User: The target is a bacterial HD-GYP domain-containing protein.

Target sequence: MDPIVEVLESAMAVQDPYTVGHQQRVARISLALAREMGLAERQIGNLEIAARLHDFGKISVPMGILSKRGKLSGHEMATLKRHPVTGVHMLKPLTLPTRSFLTIMQHHERINGSGYPFGLTGEDILLEAKILGVADVVEAIASHRPYRLSLGIEQALREIHLNKGILYDTPVVDALARLYSGNMFGDFLCL

Starting minibinder: MTALEALRRLHRKIMRKLDELELDNEDEDLTEEQKKMVDDPFDEFFKFAEESIEDWDDFYANR

Here is the predicted structure of the unmutated complex.
Amino acid sequence: MDPIVEVLESAMAVQDPYTVGHQQRVARISLALAREMGLAERQIGNLEIAARLHDFGKISVPMGILSKRGKLSGHEMATLKRHPVTGVHMLKPLTLPTRSFLTIMQHHERINGSGYPFGLTGEDILLEAKILGVADVVEAIASHRPYRLSLGIEQALREIHLNKGILYDTPVVDALARLYSGNMFGDFLCL
Amino acid sequence: MTALEALRRLHRKIMRKLDELELDNEDEDLTEEQKKMVDDPFDEFFKFAEESIEDWDDFYANR
Repeated sequence: MDPIVEVLESAMAVQDPYTVGHQQRVARISLALAREMGLAERQIGNLEIAARLHDFGKISVPMGILSKRGKLSGHEMATLKRHPVTGVHMLKPLTLPTRSFLTIMQHHERINGSGYPFGLTGEDILLEAKILGVADVVEAIASHRPYRLSLGIEQALREIHLNKGILYDTPVVDALARLYSGNMFGDFLCL
Repeated sequence: MTALEALRRLHRKIMRKLDELELDNEDEDLTEEQKKMVDDPFDEFFKFAEESIEDWDDFYANR
């Protein structure tokens, strides 16, 4: 499995090295959360695959949409929201675990049903996807401040904490807080 | 029933199968029969999701 993922990462990095770097940092955060929460090794393996490939579908999304700061139009938003499904479409010919595909498809779902692509609520979202979703948000917020990483991490933790039990799974948020108290976070965000 | 409602129902079927297998807590390899119990409904779900993708502007415009 690792050789296949490594080949896909190498191929993607030719066109979009920033997304590959993002995926790798998100994977490190995700696995740290999963281990802190005591997930089984099978779940951790499925999560690693999903995290390293979760944005693969962004290959099909125009950079103008991906880089846009303001409000996206309805069409632009629909195009962006397809990437979890288009990513799985591209990856489906590989013999990846179905749980990894589901985790990729769900990583933008939020527990109150406000996420995408399907608007799932917490009962219908895999734990792996809840972990990946939090890790993805943390990396995205922290990467806005690459030269002031501790400030970026604190901003990310504030967002996650303020929305605990609303957007983000409470056990996952609690695990994130424990990792931060252990001062482990800088090693996972090797920008 | 909307395409989105149908997709959610198919997805919930997959989630119930995963719960029945207790996959969240398993370190053991799945049997071929256990894999098929999840893979078949996932393939059905994913095929329908792909067939619905071109209508996604309406799908998200009302959210």

Expert: All structures and binding effects here are computational predictions, with no experimental measurements behind them.

User: The first candidate is F45L. Binder Phe45, in the second helix, rests against target Met105 and Phe118. What happens?

Expert: Predicted binding is reduced, so the starting sequence remains the working design. No reliable bound structure emerges. Leucine is hydrophobic too, but may be too small to replace the ring against these residues.

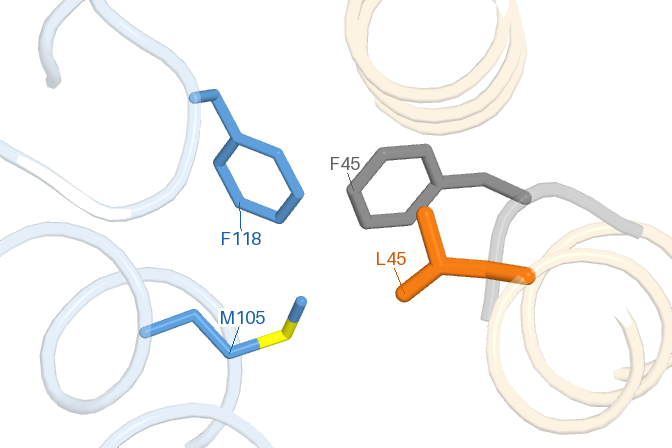
F45L near target Met105 and Phe118, with the old side chain gray, the new one orange and target residues blue. Dashes in these pictures mark polar contacts in a single prediction; only those that persist from model to model count as bonds in the text.

User: What about M15E with E26Y? Met15, in the binder's first helix, touches target Asp124, Ile125 and Leu126, while loop residue Glu26 grazes target Ala40 and Arg42.

Expert: Predicted affinity falls sharply, and the pair is dropped. The binder's placement is uncertain. Glu15 could be repelled by Asp124, though either mutation might be responsible.

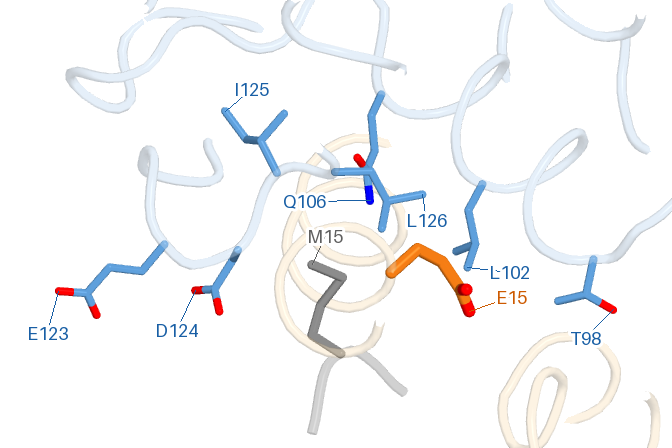
M15E overlaid on the earlier pose, with target residues including Asp124, Ile125 and Leu126.

User: And F48A with D57E, in the second helix? Phe48 has no lasting target contact, and Asp57 only brushes target Gly74, His75, Ala78 and Arg82.

Expert: This is a large predicted loss with no dependable pose, so neither stays. Phe48 might support the binder's own fold, but the contacts don't explain the result.

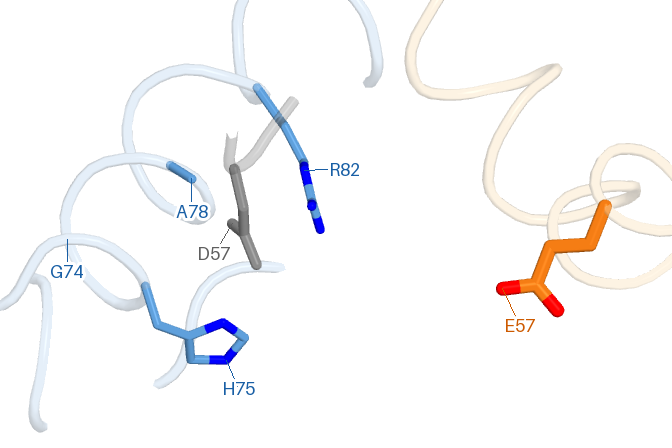
D57E overlaid on the earlier pose, near target Gly74, His75, Ala78 and Arg82.

User: Next are F42L and E50V in the same helix. Phe42 lies against target Lys92, Thr98, Phe101, Leu102 and Met105, and Glu50 hydrogen-bonds to target His89.

Expert: The candidate is inferior by the score and is set aside. Its pose is unresolved. Leucine may underfill a largely hydrophobic patch, and valine cannot make that hydrogen bond, but their effects can't be separated.

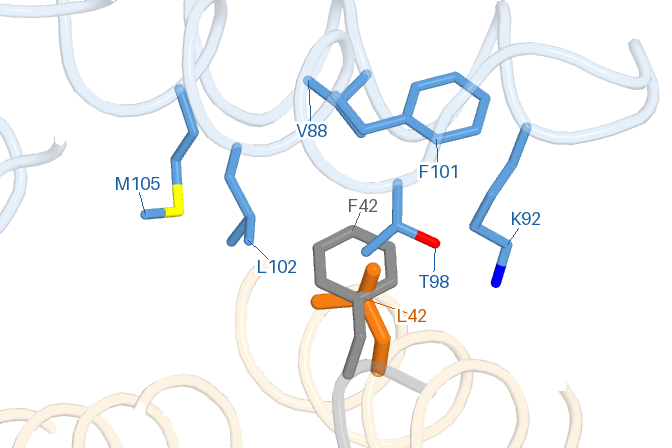
F42L with target Val88, Lys92, Thr98, Phe101, Leu102 and Met105.

User: How about I53Q with R63Q? Ile53 touches target Arg82, and the binder's terminal Arg63 hydrogen-bonds to the backbone of target Gly115.

Expert: Predicted binding is improved, and both enter the working design. Gln53 still meets Arg82, while Gln63 only skims target Lys81. Binder Arg8 and His11 gain packing against target Phe118, although Met15 loses some contacts. Glutamine may suit the positively charged surroundings better at either position.

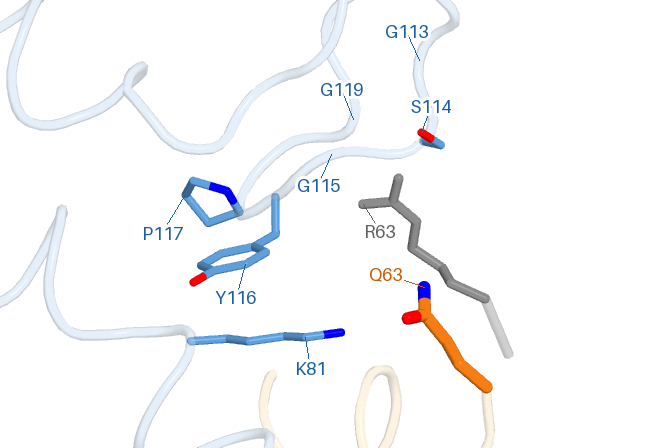
R63Q near target Lys81, Gly115 and Pro117.

User: Then Y60L? Tyr60, late in the second helix, contacts target Ala78, Lys81, Tyr116 and Pro117, and hydrogen-bonds to the Pro117 backbone.

Expert: Predicted affinity rises, so Leu60 is kept. It touches Ala78, Lys81 and Pro117, and its backbone hydrogen-bonds to Lys81. Binder Trp56 takes over the bond to Pro117, and Phe59 reaches target Phe118. The smaller side chain probably lets its neighbors settle against this loop.

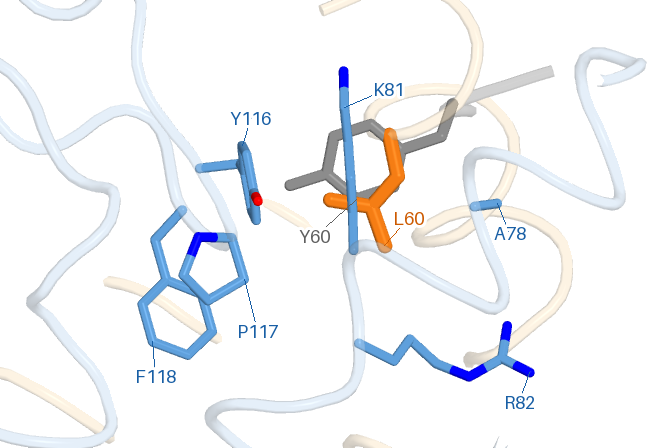
Y60L among target Ala78, Lys81, Tyr116 and Pro117.

User: What does F46N do? Phe46, in the middle of that helix, sits against target Val85, Val88 and His89.

Expert: Predicted binding is greatly reduced, and Phe46 stays. No trustworthy pose is found. Small, polar asparagine is presumably a poor partner for the valines that the ring covered.

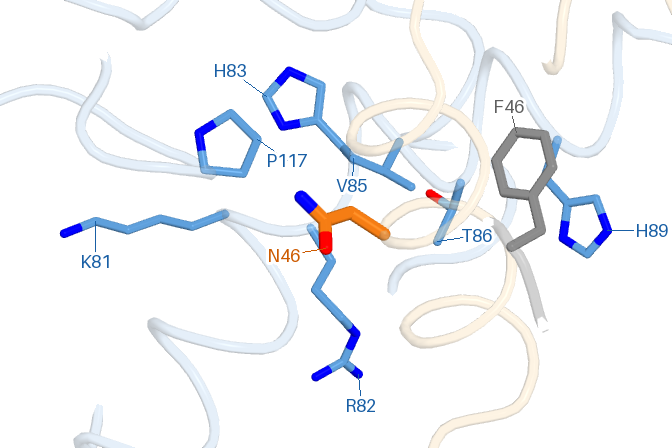
F46N overlaid on the earlier pose, with target residues including Val85 and His89.

User: And L4P? Leu4, early in the first helix, touches target Phe118.

Expert: Predicted binding is essentially unchanged, so the mutation isn't adopted. Pro4 makes no persistent contact, while binder Arg8 picks up target Leu120. The Leu4 contact seems dispensable, and helices often tolerate proline near their start.

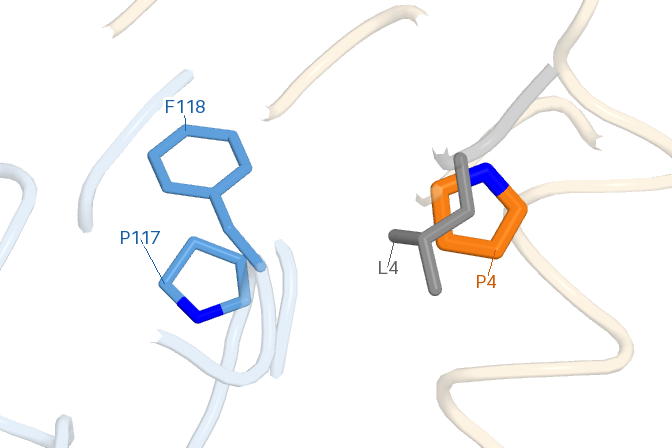
L4P near target Pro117 and Phe118.

User: What about S52N with F59W, in the second helix? Ser52 has no regular target partner, and Phe59 leans on target Phe118.

Expert: The pair brings a predicted gain and joins the working design. Asn52 remains free of steady contacts, while Trp59 spans target Pro117, Phe118 and Gly119. Binder Leu60 and Gln63 give up some contacts. The broader ring plausibly covers the loop better, though it isn't tested alone.

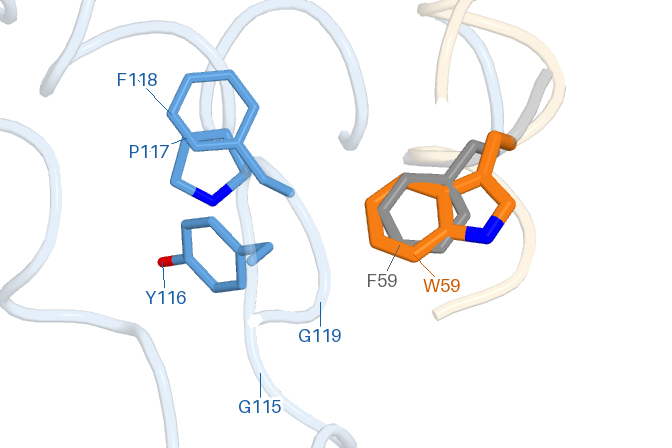
F59W beside target Pro117, Phe118 and Gly119.

User: Next is L7V. Leu7, in the first helix, also contacts target Phe118.

Expert: Predicted affinity falls steeply, so Leu7 remains. Val7 still touches Phe118, and binder Trp56 gains that contact but leaves target Arg82. Binder Asp27 loses its backbone hydrogen bond to target Arg42. Valine is shorter and less suited to helices, which may shift the whole binder.

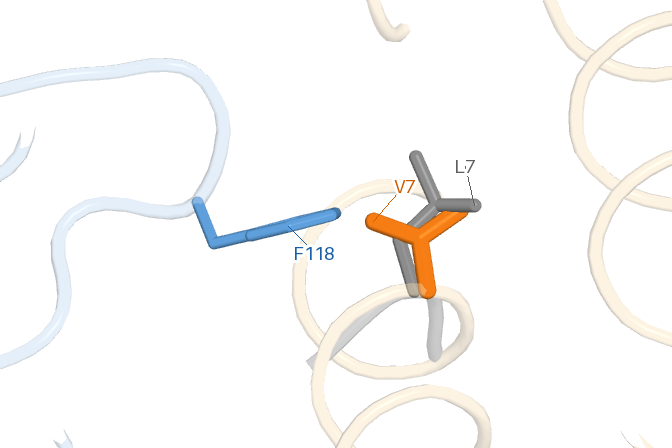
L7V next to target Phe118.

User: How does N62K fare? Asn62 ends the second helix and has no stable target contact.

Expert: There is no clear change in predicted affinity, and Asn62 is retained. Lys62 finds no partner either, although binder His11 gains target Leu120. The position probably faces solvent.

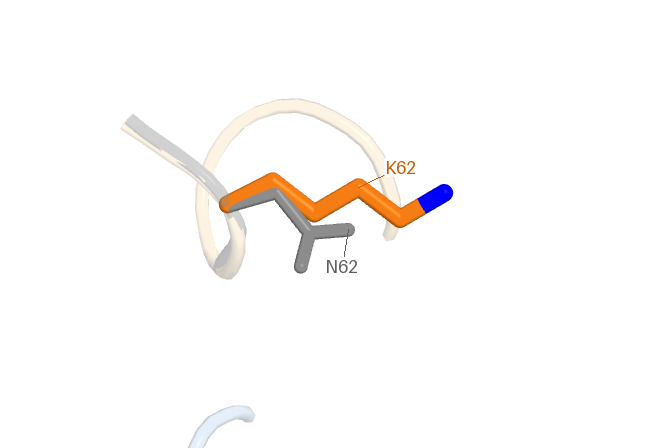
N62K, with no target residue close enough to draw.

User: And F42Y with Q53F? Phe42 currently touches target Lys92 and Thr98, and Gln53 touches target Arg82.

Expert: By the score this candidate is far inferior, and it is discarded. Tyr42 keeps those contacts and adds target Met105, and Phe53 still meets Arg82. However, binder Phe45 loses target Val85, Asp57 loses Ala78, and Asp27 loses its bond to Arg42. Extra bulk at either position may disturb the fit.

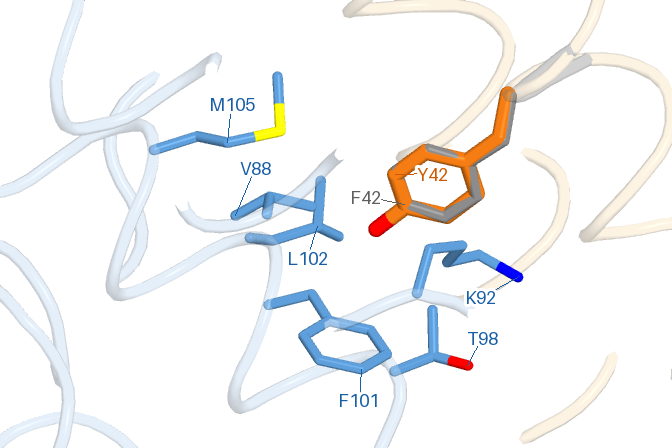
F42Y with target residues including Lys92, Thr98 and Met105.

User: What of K35Q? Lys35, early in the second helix, makes only glancing contact with target Thr95.

Expert: This mutation improves predicted binding and is carried forward. Gln35 hydrogen-bonds to target Thr98, and binder Phe42 gains target Val88, Leu102 and Met105. The neutral amide may anchor this end of the helix and help seat the ring.

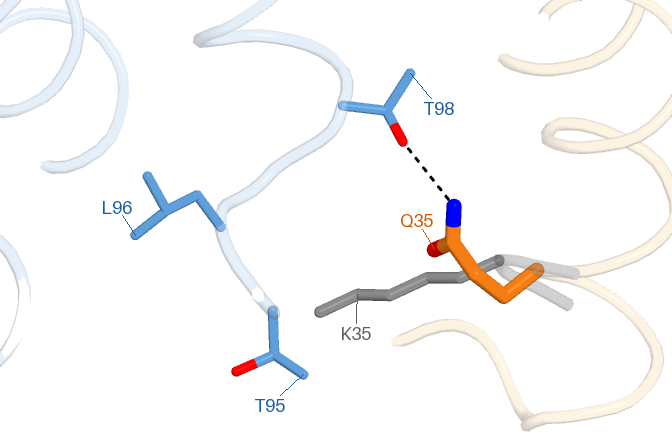
K35Q near target Thr95, Leu96 and Thr98.

User: Then Q53D, where Gln53 lies along target Arg82?

Expert: The result is a predicted loss, so Gln53 stays. Asp53 hardly reaches Arg82. Despite its complementary charge, aspartate may be too short to pair with the arginine, and it is less favorable in a helix.

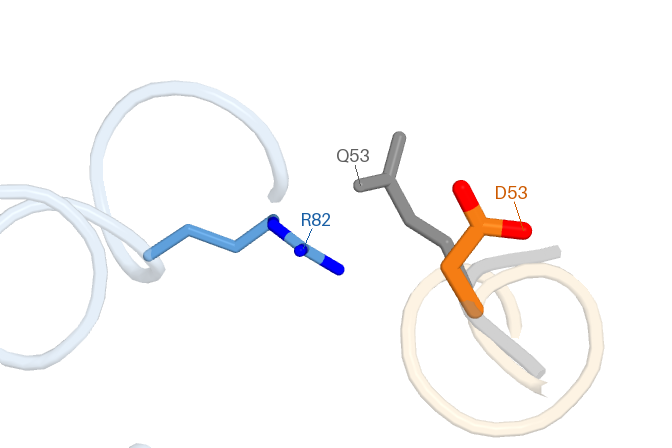
Q53D beside target Arg82.

User: What about L23A? Leu23, in the first helix, has no consistent target contact.

Expert: Predicted affinity holds about level, and the working design keeps Leu23. Ala23 also stays clear of the target, suggesting this side chain contributes little to the interface.

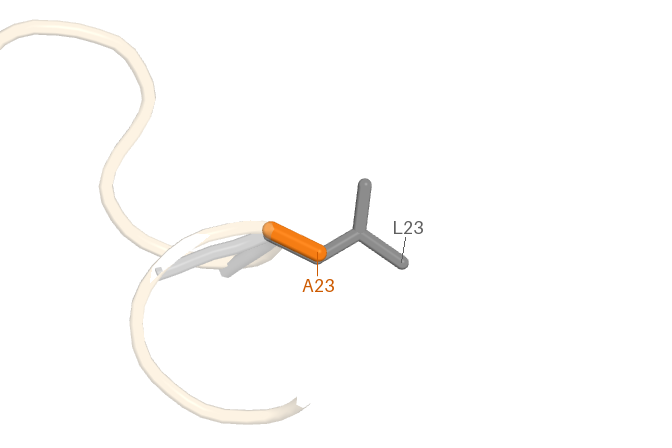
L23A, with no target residue within drawing range.

User: And D43E? Asp43, in the second helix, began with a salt bridge to target Lys92 but now has no steady partner.

Expert: Predicted binding is much the same, so Asp43 remains. Glu43 gains no contact, and binder Glu28 loses a backbone hydrogen bond to target Arg42. Either acid seems acceptable here.

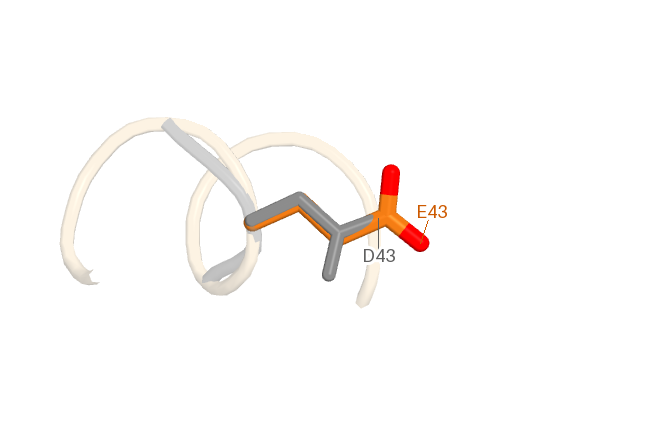
D43E, with no target residue near enough to show.

User: Which design is best overall, and what does this target want?

Expert: The best carries K35Q, S52N, I53Q, F59W, Y60L and R63Q. Its predicted binding is greatly improved over the start, and its interface is modelled with confidence.

Final sequence: MTALEALRRLHRKIMRKLDELELDNEDEDLTEEQQKMVDDPFDEFFKFAEENQEDWDDWLANQ

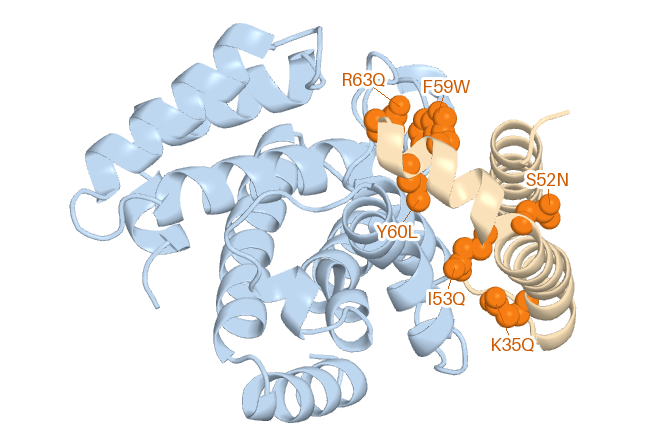
The final complex, with the target pale blue, the binder pale orange and mutated side chains as orange spheres.

The predictions favor a hydrophobic center, with binder Phe42, Phe45 and Phe46 covering target Val85, Val88, Leu102 and Met105. Around the target's Pro117 and Phe118 loop, they favor leucine at binder positions 7 and 60 and tryptophan at 56 and 59, though Trp56 is never varied and Trp59 arrives in a pair.

At the edges, they favor Gln35 bonding to target Thr98 and Gln53 along target Arg82. The final model also has acidic binder residues facing target Arg42, Arg82, Lys92 and Arg99, and binder Arg12 paired with target Asp124.

The predictions argue against valine at binder position 7, leucine at 45, asparagine at 46 and aspartate at 53. Changes at 15, 42 and 48 also call for caution, though they appear only in pairs. Positions 4, 23, 43 and 62 tolerate the substitutions tried.